The starting design is a 63-residue minibinder that lays two helices and the long loop between them against a bacterial adenine-specific methyltransferase of the EcoRI family.

Target: MSETAKNPRIYLSVDLFNAGGNGYIFTKEGAREMKHTPPNYNGGFEETESLRILNEEADIVCTNPPFSRAIEYWQILIQSKKKFIILSNVTLPISTACIPYFAQNEVRPGFHSVYWYLNPKRQLVRAAGHFFTNFPIKNRANISRLKLVPLEDIPDSYKRFDDSGVLLVDHSYIPTNYDLPFAVSTNPILNGVLECGYKIAQLTQYIPYIKGKKKFTRVLIQRV

Starting design: MSKKELEEAKKGAEKVIDLLIKRGVKPPIVPIIKPELYENVNDDDLIKDLVRTMLGISSIDDL

Folding the sequences together gives this model.
């Protein structure tokens, strides 16, 4: 086992809320600021120097990318094969670009949604984020937020059939006696439903319609 | 989160910013999490606590 495996170089990339700043490499010995090596380096994650650091110097990547560019950054991280911890928009698990990563267990949610942030000027900023990682998760703390009950026990206000006959469930209810694919919001994914005997049933987002009216985007899951 | 919990958590996040500045690190945006997760933040373990907080896991040793 190499010394790097026991003392990983953790790359903390500056994100949307600190866009344009330097990144840092952390080890047990301390922190090193990544210098601007080429002229005009702006610290953006897409720049050649940031990609070099990712591929050549980092063992673990920790980042909070701009939510508007999160899908691009996720693609870079997954392709790098590096371990990562990423703070991203709560809606990415139900986006077509990211659903395959969850379906293949290349990414999984952490335990915490984050709705408030403290910027460097010490001002509170609101944004809907959640931690995601490719580290193994043990003893998921937020699993109790799932409401696994028989379909008949789900309140009528939280279950509906759409125009295509697909069951939509809300409020993290999961119908334990229902064997067809059904549509959920991001919250059951964030709370670990894919660890509770359910799988993603369709690799693209699901957009339900009720009486011709578009409803919020969902993902289809099904009992394994 | 209640207003009281948010203010306590804000104080914890400010401590993280102060510790990063003390070490000469430009502080990132710091997520506001439950105030009890900040109770044991200290300079000796700051990096481990920051990574643990970002992961939502109990220990960095699980890495």
């Amino acid at each position: 086992m190499s010394e790097t495996a026991k003392n990983p170089r953790i790359y903390l990339s500056v994100d949307l809320f600190n866009a344009g700043g330097n990144g840092y490499i952390f080890t047990k010995e301390g922190a090193r600021e990544m210098k601007h090596t080429p002229p005009n380096y702006n610290g953006g994650f897409e720049e050649t120097e940031s990609l070099r650091i990712l591929n050549e110097e980092a063992d673990i990547v920790c980042t909070n990318p701009p939510f508007s560019r999160a899908i691009e950054y996720w693609q870079i991280l997954i392709q790098s094969k590096k371990k990562f911890i990423i703070l991203s928009n709560v809606t990415l698990p139900i986006s077509t670009a990211c659903i395959p990563y969850f379906a293949q267990n290349e990414v999984r949610p952490g335990f915490h949604s984050v709705y408030w942030y403290l910027n460097p000027k010490r001002q509170l900023v609101r944004a809907a984020g959640h931690f995601f990682t490719n580290f193994p998760i043990k003893n998921r703390a937020n699993i109790s937020r799932l409401k696994l009950v028989p379909l008949e026990d789900i309140p009528d206000s939280y279950k509906r059939f759409d125009d295509s006959g697909v069951l939509l469930v809300d409020h993290s209810y999961i119908p334990t006696n229902y064997d067809l694919p059904f549509a959920v919001s991001t919250n059951p994914i964030l709370n670990g439903v894919l660890e509770c005997g359910y799988k993603i049933a369709q690799l693209t987002q699901y957009i339900p319609y009720i009486k011709g009216k578009k409803k919020f985007t969902r993902v289809l899951i099904q009992r394994v | 989160m209640s207003k009281k919990e948010l203010e306590e958590a804000k104080k914890g996040a400010e401590k993280v910013i102060d510790l990063l500045i003390k070490r000469g690190v430009k502080p990132p945006i710091v997520p506001i999490i439950k105030p009890e997760l900040y109770e044991n933040v200290n300079d000796d373990d700051l990096i481990k606590d920051l990574v643990r907080t970002m992961l939502g896991i109990s220990s960095i040793d699980d890495l």

The binder's first helix rests on target Trp116, Leu118 and Leu124, and its Asp18 forms a salt bridge with target Arg122. The loop pairs its backbone with target Trp116 and Leu118, while the second helix covers target Phe26, Ile85 and Phe131. All structures and effects on binding here are computed predictions, not measurements.

Each design is compared with the parent, meaning the best design so far. Residues belong to the binder unless marked as the target's.

Q: If Ala13 is changed to Ile, would you expect a stronger or weaker binder?

A: Much weaker, by prediction. Ala13, in the first helix, sits against target Leu118, and with Ile the binder cannot be placed reliably. The branched side chain probably needs more room than this spot offers.

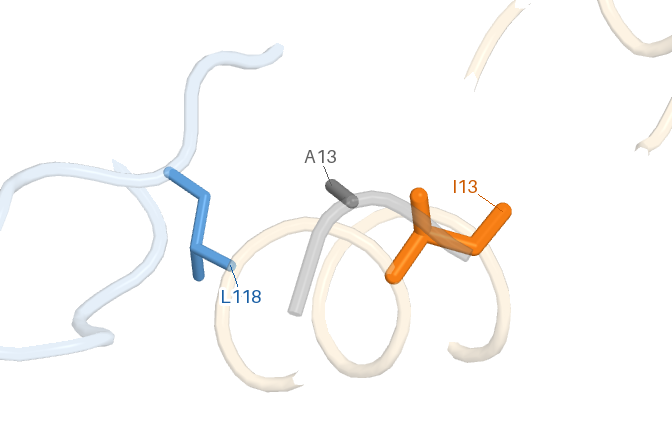
Ala13 to Ile, overlaid on the parent's pose beside target Leu118, with the old side chain gray, the new one orange and target residues blue. Dashes in these pictures mark polar contacts in a single prediction; only those that persist from model to model count as bonds in the text.

Q: Is the Glu14 to Gln design expected to keep, gain or lose binding?

A: It is likely to lose a great deal. Glu14 also lies on target Leu118, and the Gln design has no dependable pose. Since the two side chains are similar in size, the negative charge may matter, perhaps because target Arg122 is nearby.

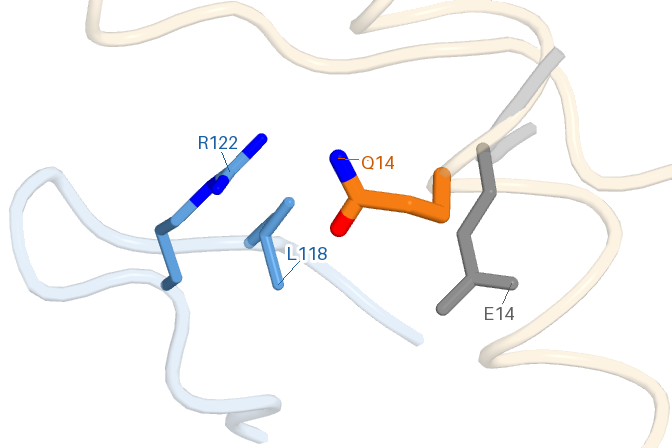
Glu14 to Gln, with target Leu118 and Arg122.

Q: Will Pro28 to Gln with Gly56 to Val let the binder engage the target more strongly?

A: No, it is predicted to engage about as strongly. Both loop positions only graze the target, before and after. Small shifts elsewhere, such as Glu14 moving from target Leu118 to target Arg122, bring no net benefit.

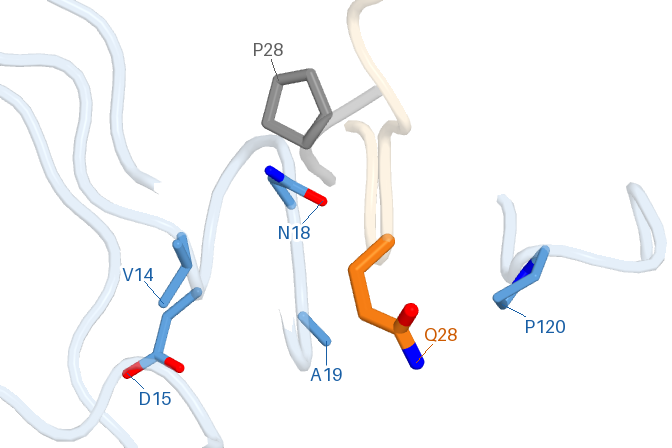
Pro28 to Gln, overlaid in the new pose, with target Val14, Asp15, Asn18, Ala19 and Pro120.

Q: What is the impact of Arg23 to Tyr with Leu63 to Trp on predicted binding strength?

A: It is essentially unaffected. Tyr23, ending the first helix, rests on target Ala31, whereas Arg only skims target Gly30. At the binder's C-terminus, Trp63 trades target Phe135 for target Pro8, Ile10 and Ile60, apparently swapping one hydrophobic patch for another.

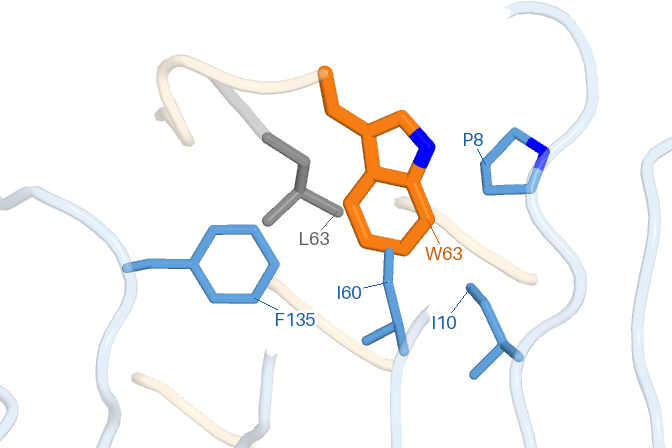
Leu63 to Trp, with target Pro8, Ile10, Ile60 and Phe135.

Q: In which direction do you predict Met54 to Ile shifts affinity?

A: Neither; affinity is likely unchanged. Met54, in the second helix, lies against target Phe131, which the shorter Ile hardly reaches. That contact seems to contribute little in this parent.

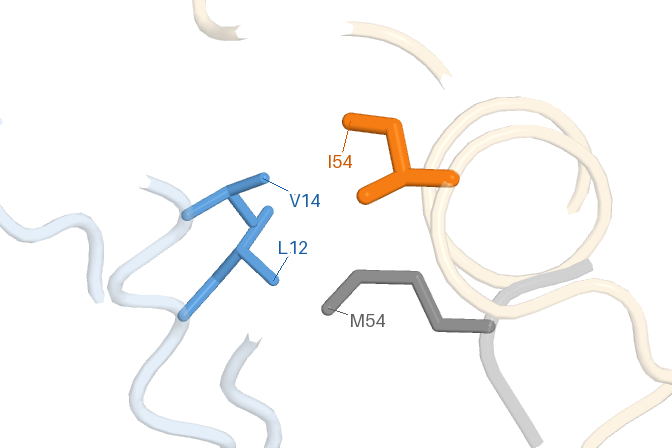
Met54 to Ile, overlaid in the new pose, with target Leu12 and Val14.

Q: With Lys10 to Phe and Leu63 to Phe, does the design bind more tightly or more loosely than the parent?

A: More loosely, as modelled. In the parent, Lys10 lies across target Leu118 and Leu124, and Leu63 meets target Phe135. With the two rings, the binder's placement is uncertain. A rigid ring may fit less well than a flexible chain, but neither substitution is tested alone.

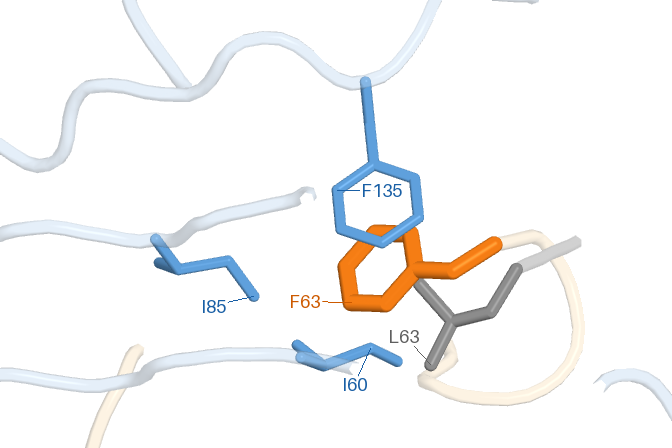
Leu63 to Phe, with target Ile60, Ile85 and Phe135.

Q: If Leu6 to Ile and Leu55 to Met are made, would you call the result a stronger or weaker binder?

A: Neither; predicted binding is comparable. Ile6 keeps the first helix's contacts with target Trp116 and Leu124. Met55, in the second helix, keeps target Ile85 and adds target Phe131. Both sites seem to accept similar hydrophobic side chains.

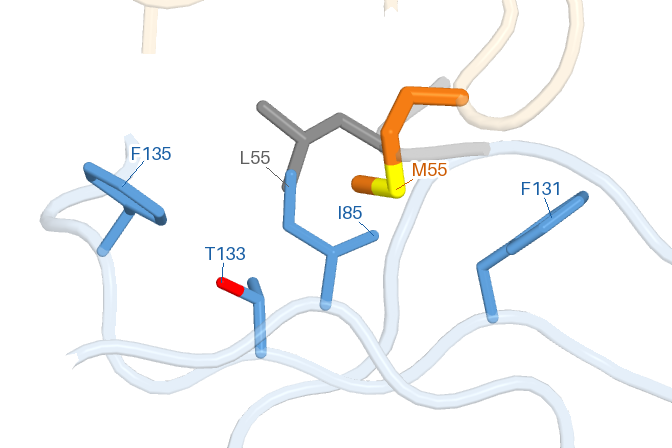
Leu55 to Met, with target Ile85, Phe131, Thr133 and Phe135.

Q: Should a design with Pro27 to Asn and Ile33 to Val keep, gain or lose binding?

A: It is likely to gain a great deal, and it becomes the parent. In the loop, Pro27 only brushes target Pro120, while Asn27 settles against it and forms a backbone hydrogen bond with target Ala19. Proline has no backbone NH and restricts the chain, so replacing it may allow this pairing. Leu20 also gains target Phe17 and Phe26, and Arg23 reaches the latter. Position 33 makes little contact either way, though its share cannot be separated.

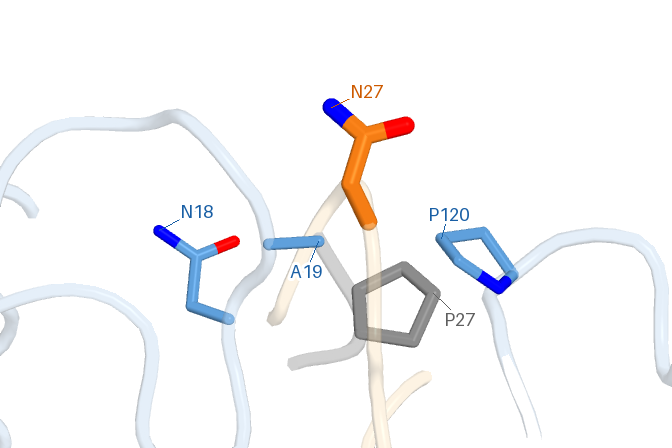
Pro27 to Asn, with target Asn18, Ala19 and Pro120.

Q: Will Pro31 to Gln with Val51 to Asp make the binder engage more strongly?

A: No, far less strongly in the prediction, with no trustworthy pose. In the parent, loop residue Pro31 nestles among target Phe17, Val114, Tyr117 and Phe131, and Val51 in the second helix meets target Ile85. Burying polar groups on these oily surfaces is probably costly, though either substitution could be responsible.

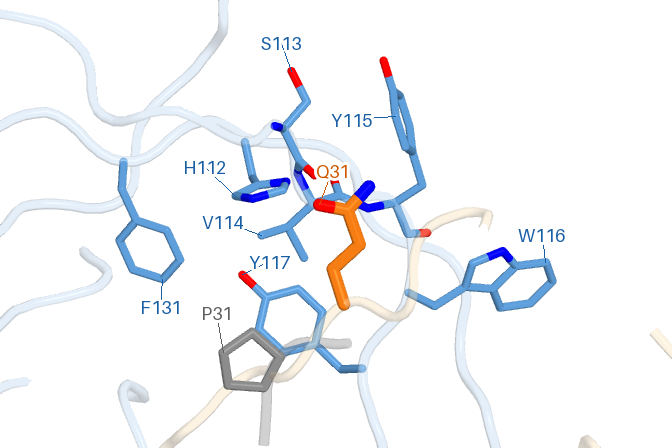
Pro31 to Gln, overlaid on the parent's pose, with target residues including Val114, Tyr117 and Phe131.

Q: How do Glu14 to Val and Asn27 to Phe affect binding strength?

A: Computed binding strength decreases sharply. Val14 touches target Leu118 and Arg122 but carries no charge. Phe27 rests on target Ala19 without the backbone hydrogen bond, and Arg23 loses its bonds to target Thr27 and Ala31. Both substitutions may contribute, and the result echoes the earlier loss of Glu14.

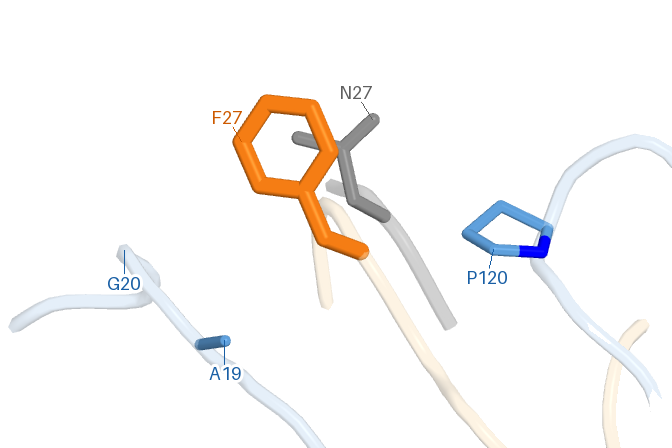
Asn27 to Phe, overlaid in the new pose, with target Ala19, Gly20 and Pro120.

Q: Which way do Ala13 to Ile and Gly24 to Met move affinity?

A: Downward; affinity likely drops steeply, and no reliable pose emerges. Gly24, in the loop, only skims target Tyr24. Ile13 alone is already very damaging, so crowding at target Leu118 could explain this result without any effect from Met24.

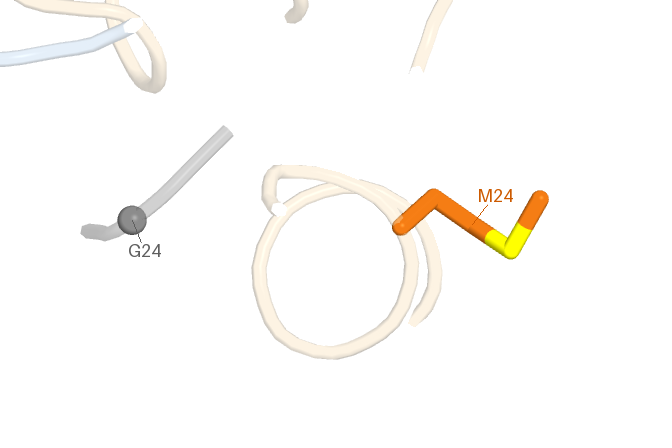
Gly24 to Met, overlaid on the parent's pose, with no target residue near enough to draw.

Q: Does the Lys26 to Gln design bind more tightly or more loosely than the parent?

A: More loosely, by prediction. This loop position keeps its backbone hydrogen bond to target Tyr24, but neutral Gln loses the salt bridge with target Glu33. That charge pair is the likely difference.

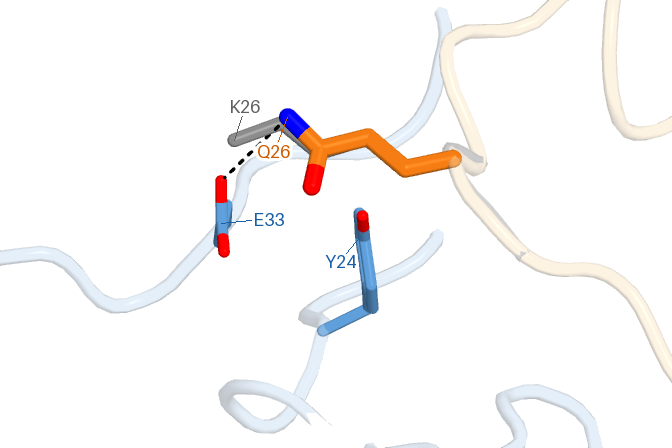
Lys26 to Gln, with target Tyr24 and Glu33.

Q: If Ile17 to Ala and Val25 to Ile are made, is the result a stronger or weaker binder?

A: Stronger, as modelled, and both are carried forward. In the loop, Ile25 keeps target Asn18 and Tyr24 and extends to target Phe26 and Ala31. In the first helix, Ala17 largely gives up contact with target Leu118 and Arg122. Better filling at 25 may outweigh that loss, or the smaller residue at 17 may itself help.

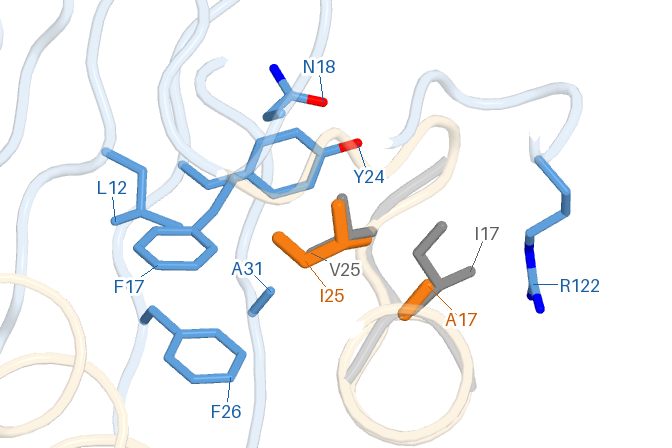
Val25 to Ile and Ile17 to Ala, with target residues including Asn18, Tyr24, Phe26, Ala31 and Arg122.

Q: Is the Thr53 to Ile design expected to keep, gain or lose binding?

A: It is likely to gain, and it becomes the parent. Thr53, in the second helix, scarcely meets target His112, whereas Ile53 and its neighbor Met54 both hydrogen-bond to that residue through their backbones. A few contacts go, including the bond from Lys26 to target Tyr24. The new side chain makes no evident target contact, so its effect is probably indirect.

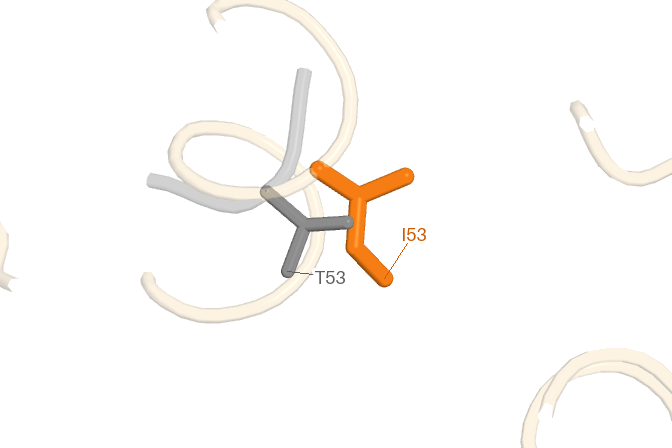
Thr53 to Ile, with no target residue near enough to draw.

Q: Will Ile32 to Glu with Leu63 to Val let the binder engage more strongly?

A: No, it is predicted to engage far less strongly. Glu32 keeps the loop's backbone bond to target Trp116 but loses contact with target Tyr117, while Val63 still meets target Phe135. A charge pressed against target Trp116 and Leu124 seems the likelier cause, although it is not isolated.

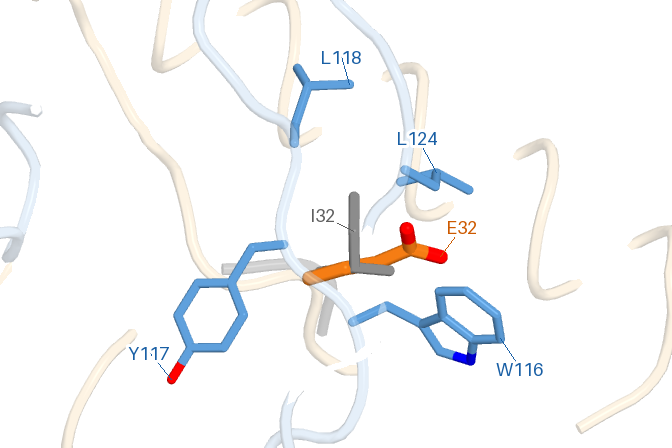
Ile32 to Glu, with target Trp116, Tyr117, Leu118 and Leu124.

Q: What impact do Arg23 to Lys and Asn27 to Tyr have on binding strength?

A: Predicted strength is about the same, so the parent stays. Lys23 retains most of the Arg contacts, including hydrogen bonds to target Lys28 and Ala31. Tyr27 keeps the backbone bond to target Ala19 and the contact with target Pro120, suggesting that the backbone matters more here than the side chain.

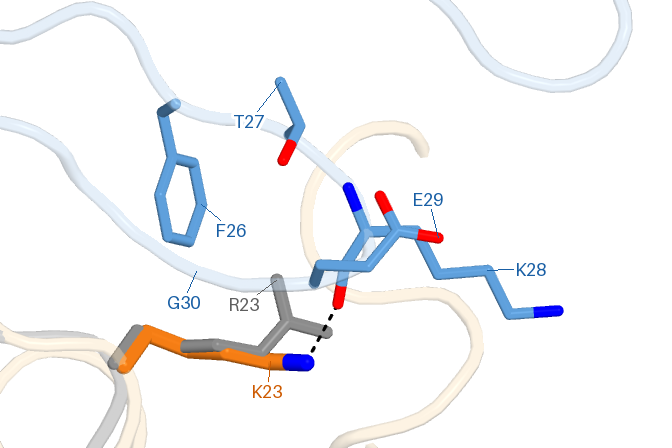
Arg23 to Lys, with target Phe26, Thr27, Lys28, Glu29 and Gly30.

The best design overall carries Ile17 to Ala, Val25 to Ile, Pro27 to Asn, Ile33 to Val and Thr53 to Ile. Its interface is confidently modelled, and it is predicted to bind far better than the start.

Best design: MSKKELEEAKKGAEKVADLLIKRGIKNPIVPIVKPELYENVNDDDLIKDLVRIMLGISSIDDL

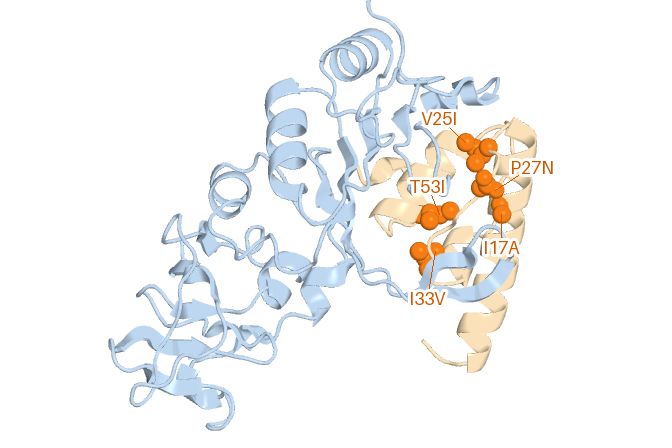
The whole final complex, with the target pale blue, the binder pale orange and side chains that differ from the start as orange spheres.

For this target, the predictions favor a loop whose backbone pairs with target Ala19, Leu118 and Trp116 through binder positions 27, 30 and 32. Asn suits position 27, and Tyr appears tolerated. They favor hydrophobic Ile25, Pro31 and Ile32 along that loop, with Lys26 facing target Glu33. In the first helix they favor a small residue at 13 beside target Leu118, Glu at 14, and Arg or Lys at 23. In the second they favor Ile53, along with nonpolar residues at 51, 54 and 55 over target Ile85, where the last two accept similar replacements. They argue against bulk at 13 and against removing the charge at 14 or 26. On the less certain evidence of paired substitutions, they also disfavor proline at 27, an aromatic ring at 10, and polar or charged side chains at 31, 32 and 51.